Nanobody variants against a bacterial transporter

The site on this bacterial transporter consists mostly of strands, where valines and isoleucines lie among small polar and charged side chains. A binder has to cover the hydrophobic surface while leaving nearby polar groups with either water or a suitable partner. All structures and binding effects described here are predictions, and none of these nanobodies has been made or assayed.

Target sequence: MSTSIRNRLPGTIEKIVSDKVVSELVVRTAAGHVTSIITTGSVDRMNLKEGDKVFAIIKATEVSIEKE

Starting nanobody (VHH): QWQLVESGGGLVQAGGSLRLSCTASGFIFSTFMMGWYRQTAGNEREWVAFISSGGDPLYADSVEGRFTISRDNAKNTVYLQMNSLKPEDTAVYYCAAIEVDYERKEMKTYWGQGTPVTVSS

Predicted complex (target, then binder):
Amino acid sequence: MSTSIRNRLPGTIEKIVSDKVVSELVVRTAAGHVTSIITTGSVDRMNLKEGDKVFAIIKATEVSIEKE
Amino acid sequence: QWQLVESGGGLVQAGGSLRLSCTASGFIFSTFMMGWYRQTAGNEREWVAFISSGGDPLYADSVEGRFTISRDNAKNTVYLQMNSLKPEDTAVYYCAAIEVDYERKEMKTYWGQGTPVTVSS
């Protein structure tokens, strides 16, 4: 596997909201809440439910820095 | 009153590129998921790409690697960069703004008017 996974945050799924094609998940982590979108098919395939313990995965290239 | 206005559609030869834009007004744009759907004559509208309020994209398999969705919250605008276009990409492209209601566990979709894209061989 040649991908780089930089940020792996353990958390708990707090909310799942879905339509037929897309689902939005809110994951509570020690660093705050992380929002993720995935296909509803993925939610179903992984049998994801509110309360599940998961990891939020964020590629380093997707992290932006903003200074006050 | 809310509004979604698409632009950037047109006629292009296979292998070419187009950039679609959709500007929103009357929404708190930064809190919405944004997306693009497309529709060909006689078929249901199919999703193409979504981008979360935080900027995380999701693509349909048929376009992944060729299309890039992005958003500029300062301009209330979502973009779809379409590269390596194929005749099969010919469709009317619709901007979608998606409001997520966590309390009711509902998504409500607001649609633009559509912008036609034709890819000739």

Residues are numbered sequentially along each chain, not by an antibody scheme. Every swap is in the binder, and each variant is built on and compared with the reference, the best design so far. The starting nanobody is the first reference.

1. K105Y replaces a CDR3 lysine that forms a salt bridge with E50, in a target loop. The result is a large predicted loss. The variant cannot be placed reliably on the target, so its contacts are unknown, but a neutral tyrosine probably cannot make up for the missing charge pair.

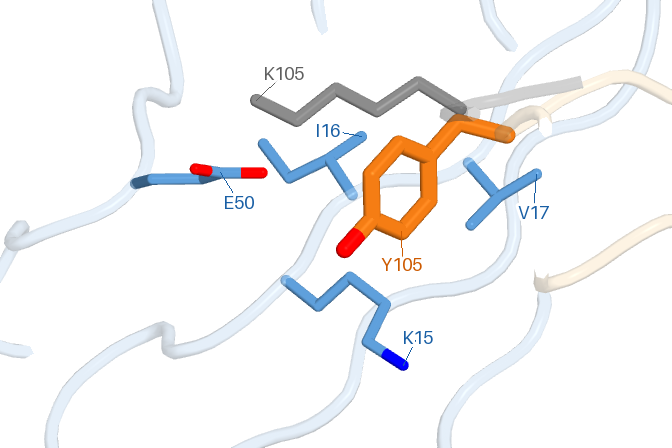
K105Y, with the old side chain in gray, the new one in orange, and target K15, I16, V17 and E50 in blue. Throughout, dashed lines are the polar contacts of just the one model drawn; the text counts only contacts that most of the models share.

2. F50N puts a small amide in place of a CDR2 phenylalanine that rests against target V21 and V22. The swap is predicted to be tolerated, with no clear change, and the reference keeps F50. N50 retains only V22, which the binder's framework W47 now also reaches. These contacts do not settle why losing the ring costs so little.

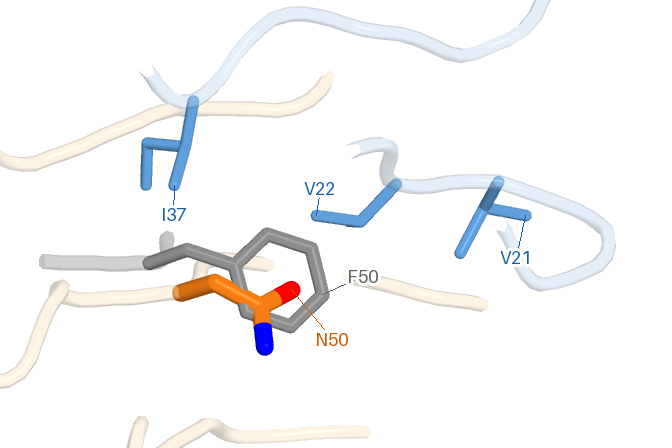
F50N beside target V21, V22 and I37.

3. K105V exchanges the lysine paired with target E50 for a short, branched hydrophobe. This is predicted to be severely damaging. No dependable model of the complex emerges, though valine plainly lacks both the charge and the reach that the salt bridge would need.

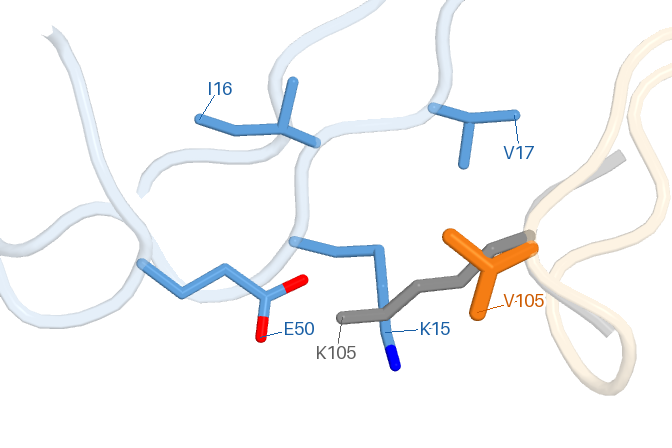
K105V with target K15, I16, V17 and E50.

4. P57T changes a CDR2 proline that has no consistent contact with the target. A predicted gain follows, and this variant becomes the reference. T57 only grazes target I37, while binder M107 loses its contact with target E24. The contacts explain little, but removing proline's backbone restraint may let CDR2 settle more comfortably.

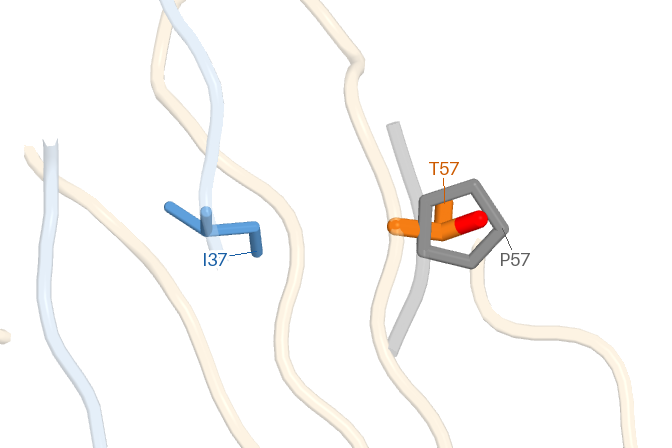
P57T near target I37.

5. F50M trades the ring lying on target V21 and V22 for a flexible hydrophobic chain. It brings a predicted loss, and the binding geometry is too uncertain to describe. Since asparagine is tolerated here in the earlier reference, hydrophobicity alone does not seem to decide what suits this position.

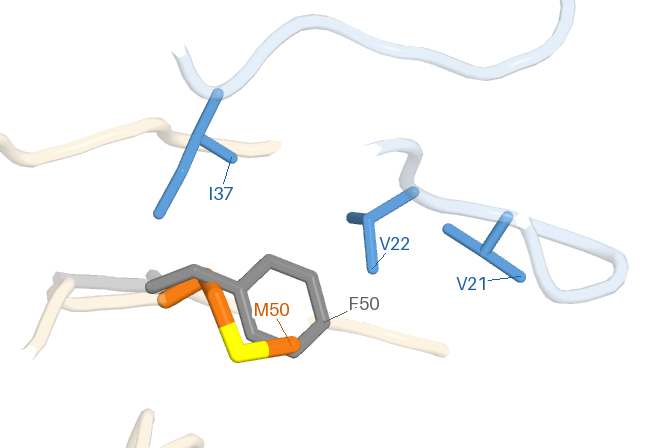
F50M with target V21, V22 and I37.

6. M33F alters a CDR1 methionine that lies against target V22 and E24. The predicted loss is large, and no trustworthy arrangement of the two proteins is found. Methionine can bend to fit between neighbouring side chains, where a broad, rigid ring may have no room.

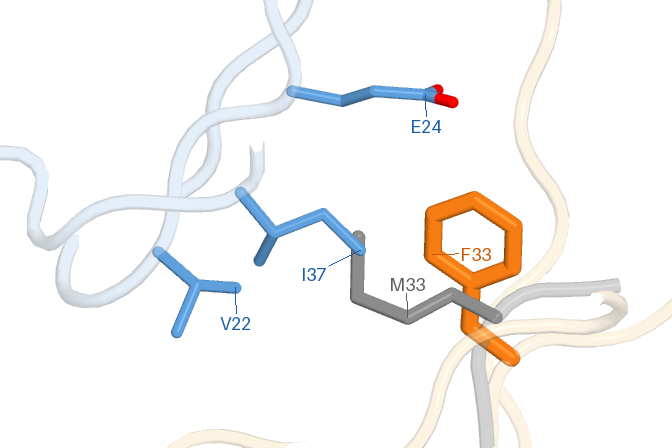
M33F beside target V22, E24 and I37.

7. Y102N shortens a CDR3 tyrosine that covers target K15, V17 and V26 and hydrogen-bonds to E24. The swap is predicted to be damaging. Its new contacts cannot be assigned with confidence. Asparagine can form hydrogen bonds, but it probably lacks the length and flat surface to serve all of these partners.

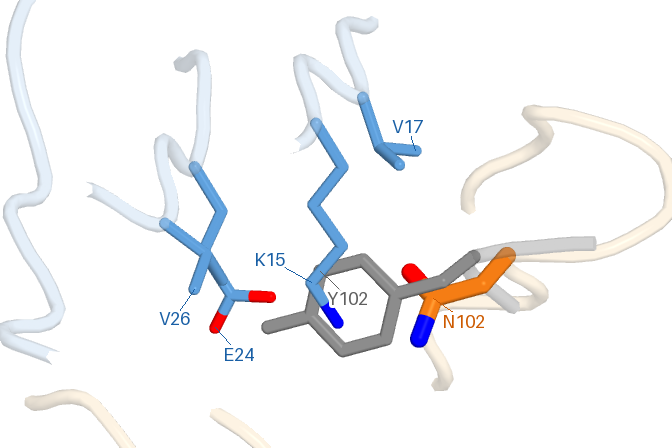
Y102N among target K15, V17, E24 and V26.

8. G54V adds a side chain at a CDR2 glycine that makes no lasting target contact. It is predicted to be advantageous, and V54 joins T57 in the reference. The valine sits against target T35, so the benefit likely comes from burying additional strand surface, to which threonine can contribute a methyl group.

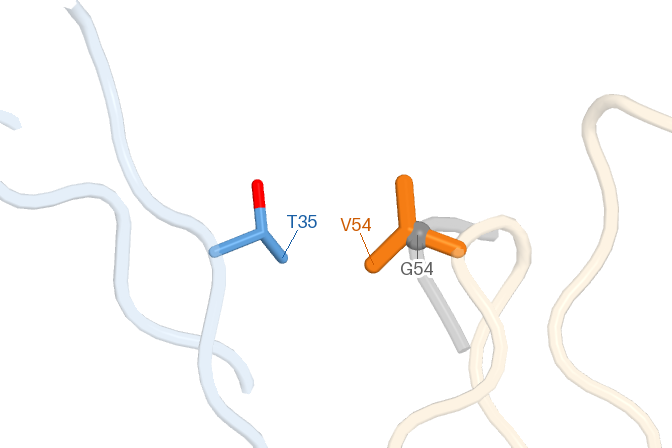
G54V next to target T35.

9. K105W places a bulky indole where lysine pairs with target E50. A heavy predicted loss results, with no reliable placement of the binder. Three uncharged replacements of different sizes all fare badly, which suggests that the positive charge matters here.

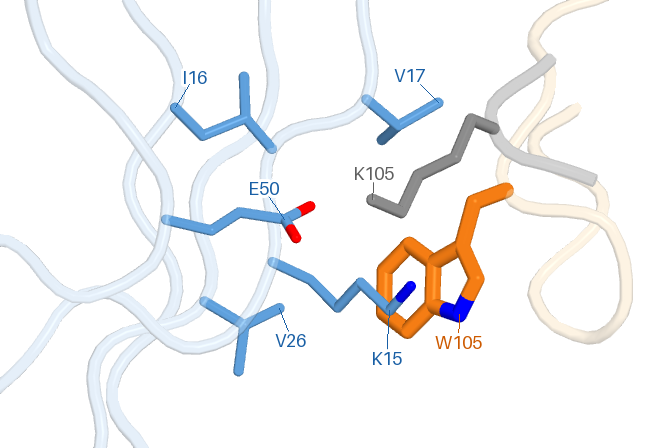
K105W with target K15, I16, V17, V26 and E50.

10. D56A trims a CDR2 aspartate that leans on target I37 and hydrogen-bonds to its backbone. The outcome is a predicted gain, and the reference now carries P57T+G54V+D56A. A56 just brushes target T35, S36 and I37, and binder S52 loosens its contact with I37. Lost contacts do not explain a gain, but holding a carboxylate against a hydrophobic patch may cost more in desolvation than the hydrogen bond returns.

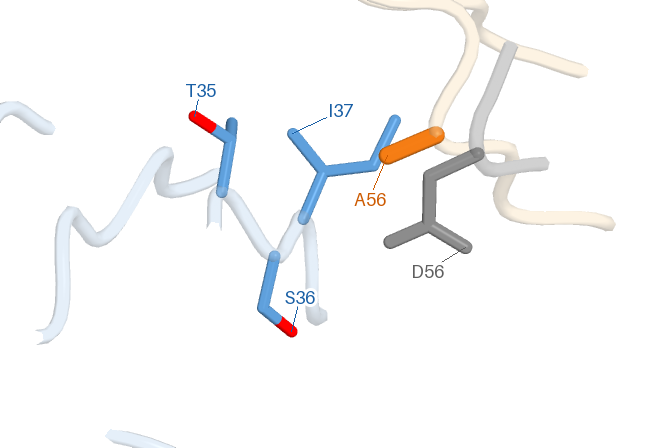
D56A alongside target T35, S36 and I37.

11. F50G removes the side chain that covers target V21 and V22. This is predicted to be highly damaging. G50 scarcely reaches target I37, and its binder neighbours rearrange: M33 trades target V22 for I37, W47 trades T39 for V22, and S52 regains I37. With no side chain at all, the position probably leaves a gap that these shifts cannot fill.

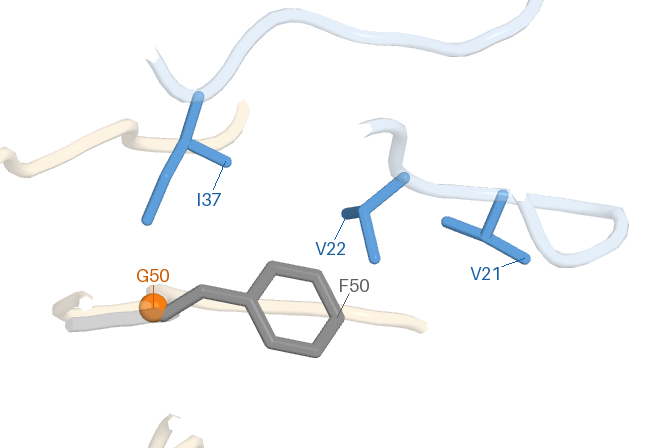
F50G near target V21, V22 and I37.

12. V100H introduces an imidazole at the CDR3 valine that meets target V17. The variant shows a large predicted loss and yields no credible bound structure. A larger, more polar side chain likely disrupts a close fit between the two valines.

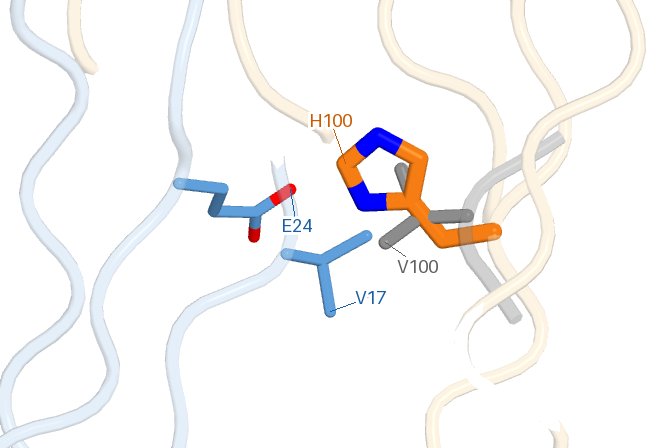
V100H with target V17 and E24.

13. S52H enlarges a CDR2 serine that is only in light contact with target E24, T35 and I37. A steep predicted loss follows, even though H52 presses on all three and hydrogen-bonds to E24. Binder M33 shifts from target E24 to I37, and binder Y102 adds packing against E24. The extra contacts do not account for the result, although crowding around the glutamate is one possibility.

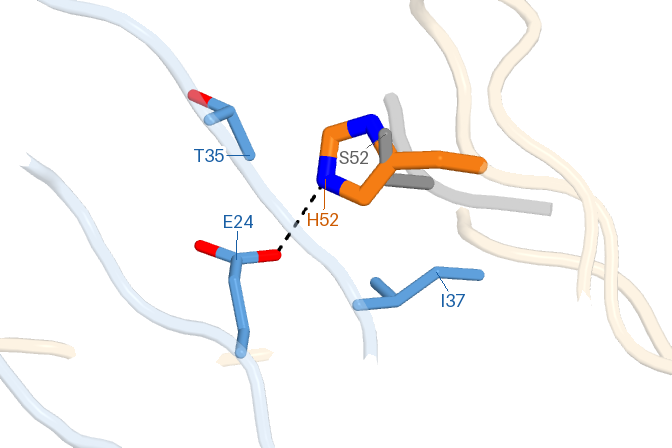
S52H among target E24, T35 and I37.

14. D101M replaces a CDR3 aspartate that only skims target V17. The prediction is essentially unchanged, so D101 stays in the reference. M101 makes the same marginal contact, which suggests that this side chain contributes little to the interface.

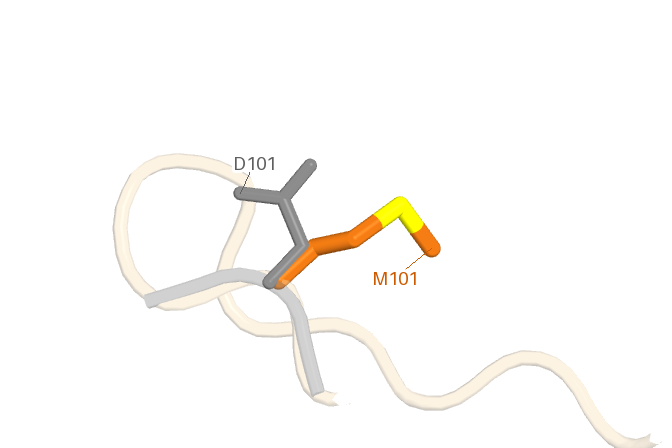
D101M, with no target residue close enough to be drawn.

15. Y102I substitutes a branched hydrophobe for the tyrosine that spans target K15, V17 and V26 and hydrogen-bonds to E24. It gives a predicted loss. I102 keeps only K15. As with asparagine, tyrosine's combination of a broad ring and a distant hydroxyl seems hard to replace, though neither swap separates the two roles.

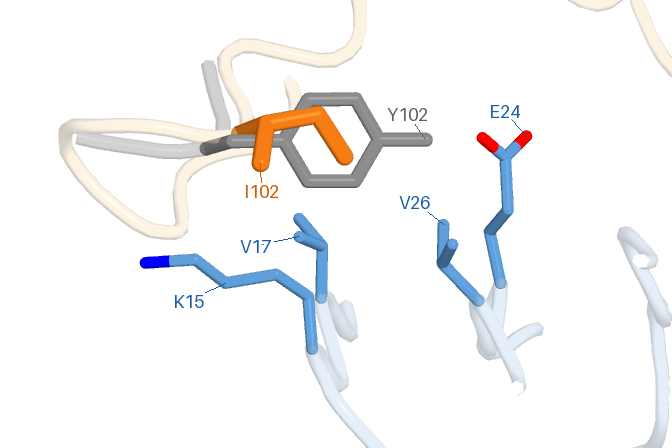
Y102I with target K15, V17, E24 and V26.

16. M107F changes the CDR3 methionine that stretches across target V17, S18, D19, V22 and S23. The swap is predicted to be strongly damaging. F107 keeps all of those partners and adds E24, while binder M33 loses target V22. The ring may fit this surface less well than a flexible chain and disturb the packing nearby.

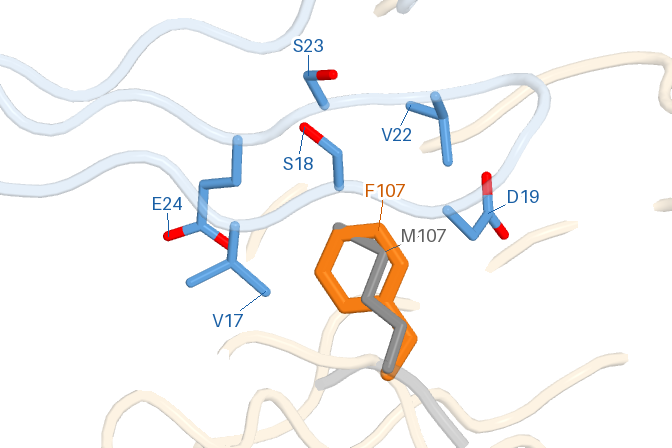
M107F against target V17, S18, D19, V22, S23 and E24.

17. M107T puts a short polar residue in place of the same methionine, which contacts target V17, S18, D19, V22 and S23. Here too the predicted loss is large. T107 reaches only D19. Taken with the phenylalanine variant, this suggests that the position needs both length and flexibility.

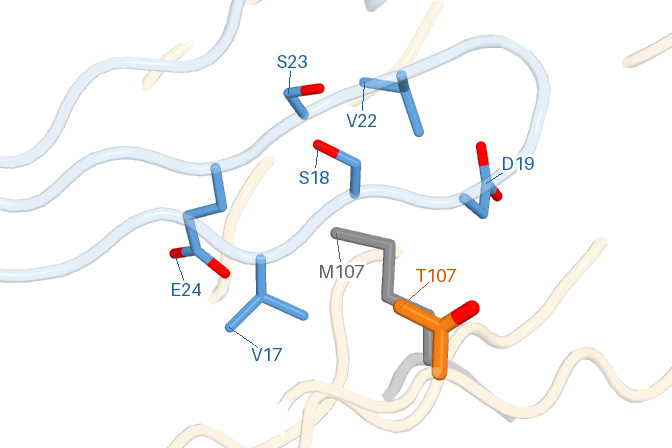
M107T with target V17, S18, D19, V22, S23 and E24.

18. V100F sets an aromatic ring where valine rests on target V17. It produces a large predicted loss, and the bound arrangement is uncertain. Because hydrophobic phenylalanine and polar histidine both fare badly, size is a likelier cause than polarity.

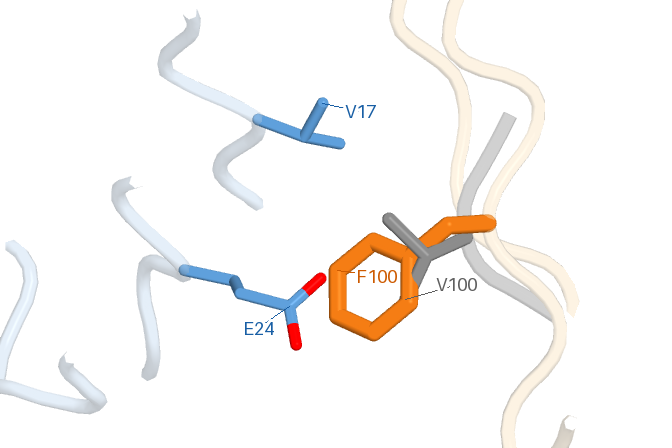
V100F beside target V17 and E24.

The best design of the series is P57T+G54V+D56A, with all three swaps in CDR2. It shows a large predicted gain over the start, and its interface is modelled with moderate confidence.

Final sequence: QWQLVESGGGLVQAGGSLRLSCTASGFIFSTFMMGWYRQTAGNEREWVAFISSVGATLYADSVEGRFTISRDNAKNTVYLQMNSLKPEDTAVYYCAAIEVDYERKEMKTYWGQGTPVTVSS

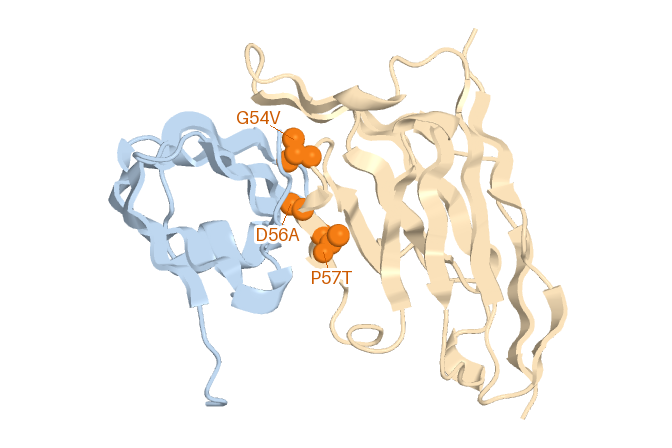
The whole final complex, with the target in pale blue, the binder in pale orange and the side chains changed by P57T+G54V+D56A as orange spheres.

Against this target, the predictions favor a CDR3 with a positive K105 for target E50, a compact V100 on target V17, and Y102 to cover hydrophobic surface while hydrogen-bonding to target E24. They also favor flexible methionines at binder positions 33 and 107, both meeting target V22. Binder W47 and L58 cover target V21 and I37 to T39, but no variant probes them. Binder F50 is preferred to methionine or glycine, although asparagine is tolerated in the starting design.

Elsewhere in CDR2, the predictions favor modest, uncharged side chains near target T35 to I37: valine at 54, alanine at 56 and threonine at 57. They argue against removing the charge at binder position 105, shrinking 102 or 107, and introducing rings at 33, 52, 100 or 107, even where a ring adds contacts.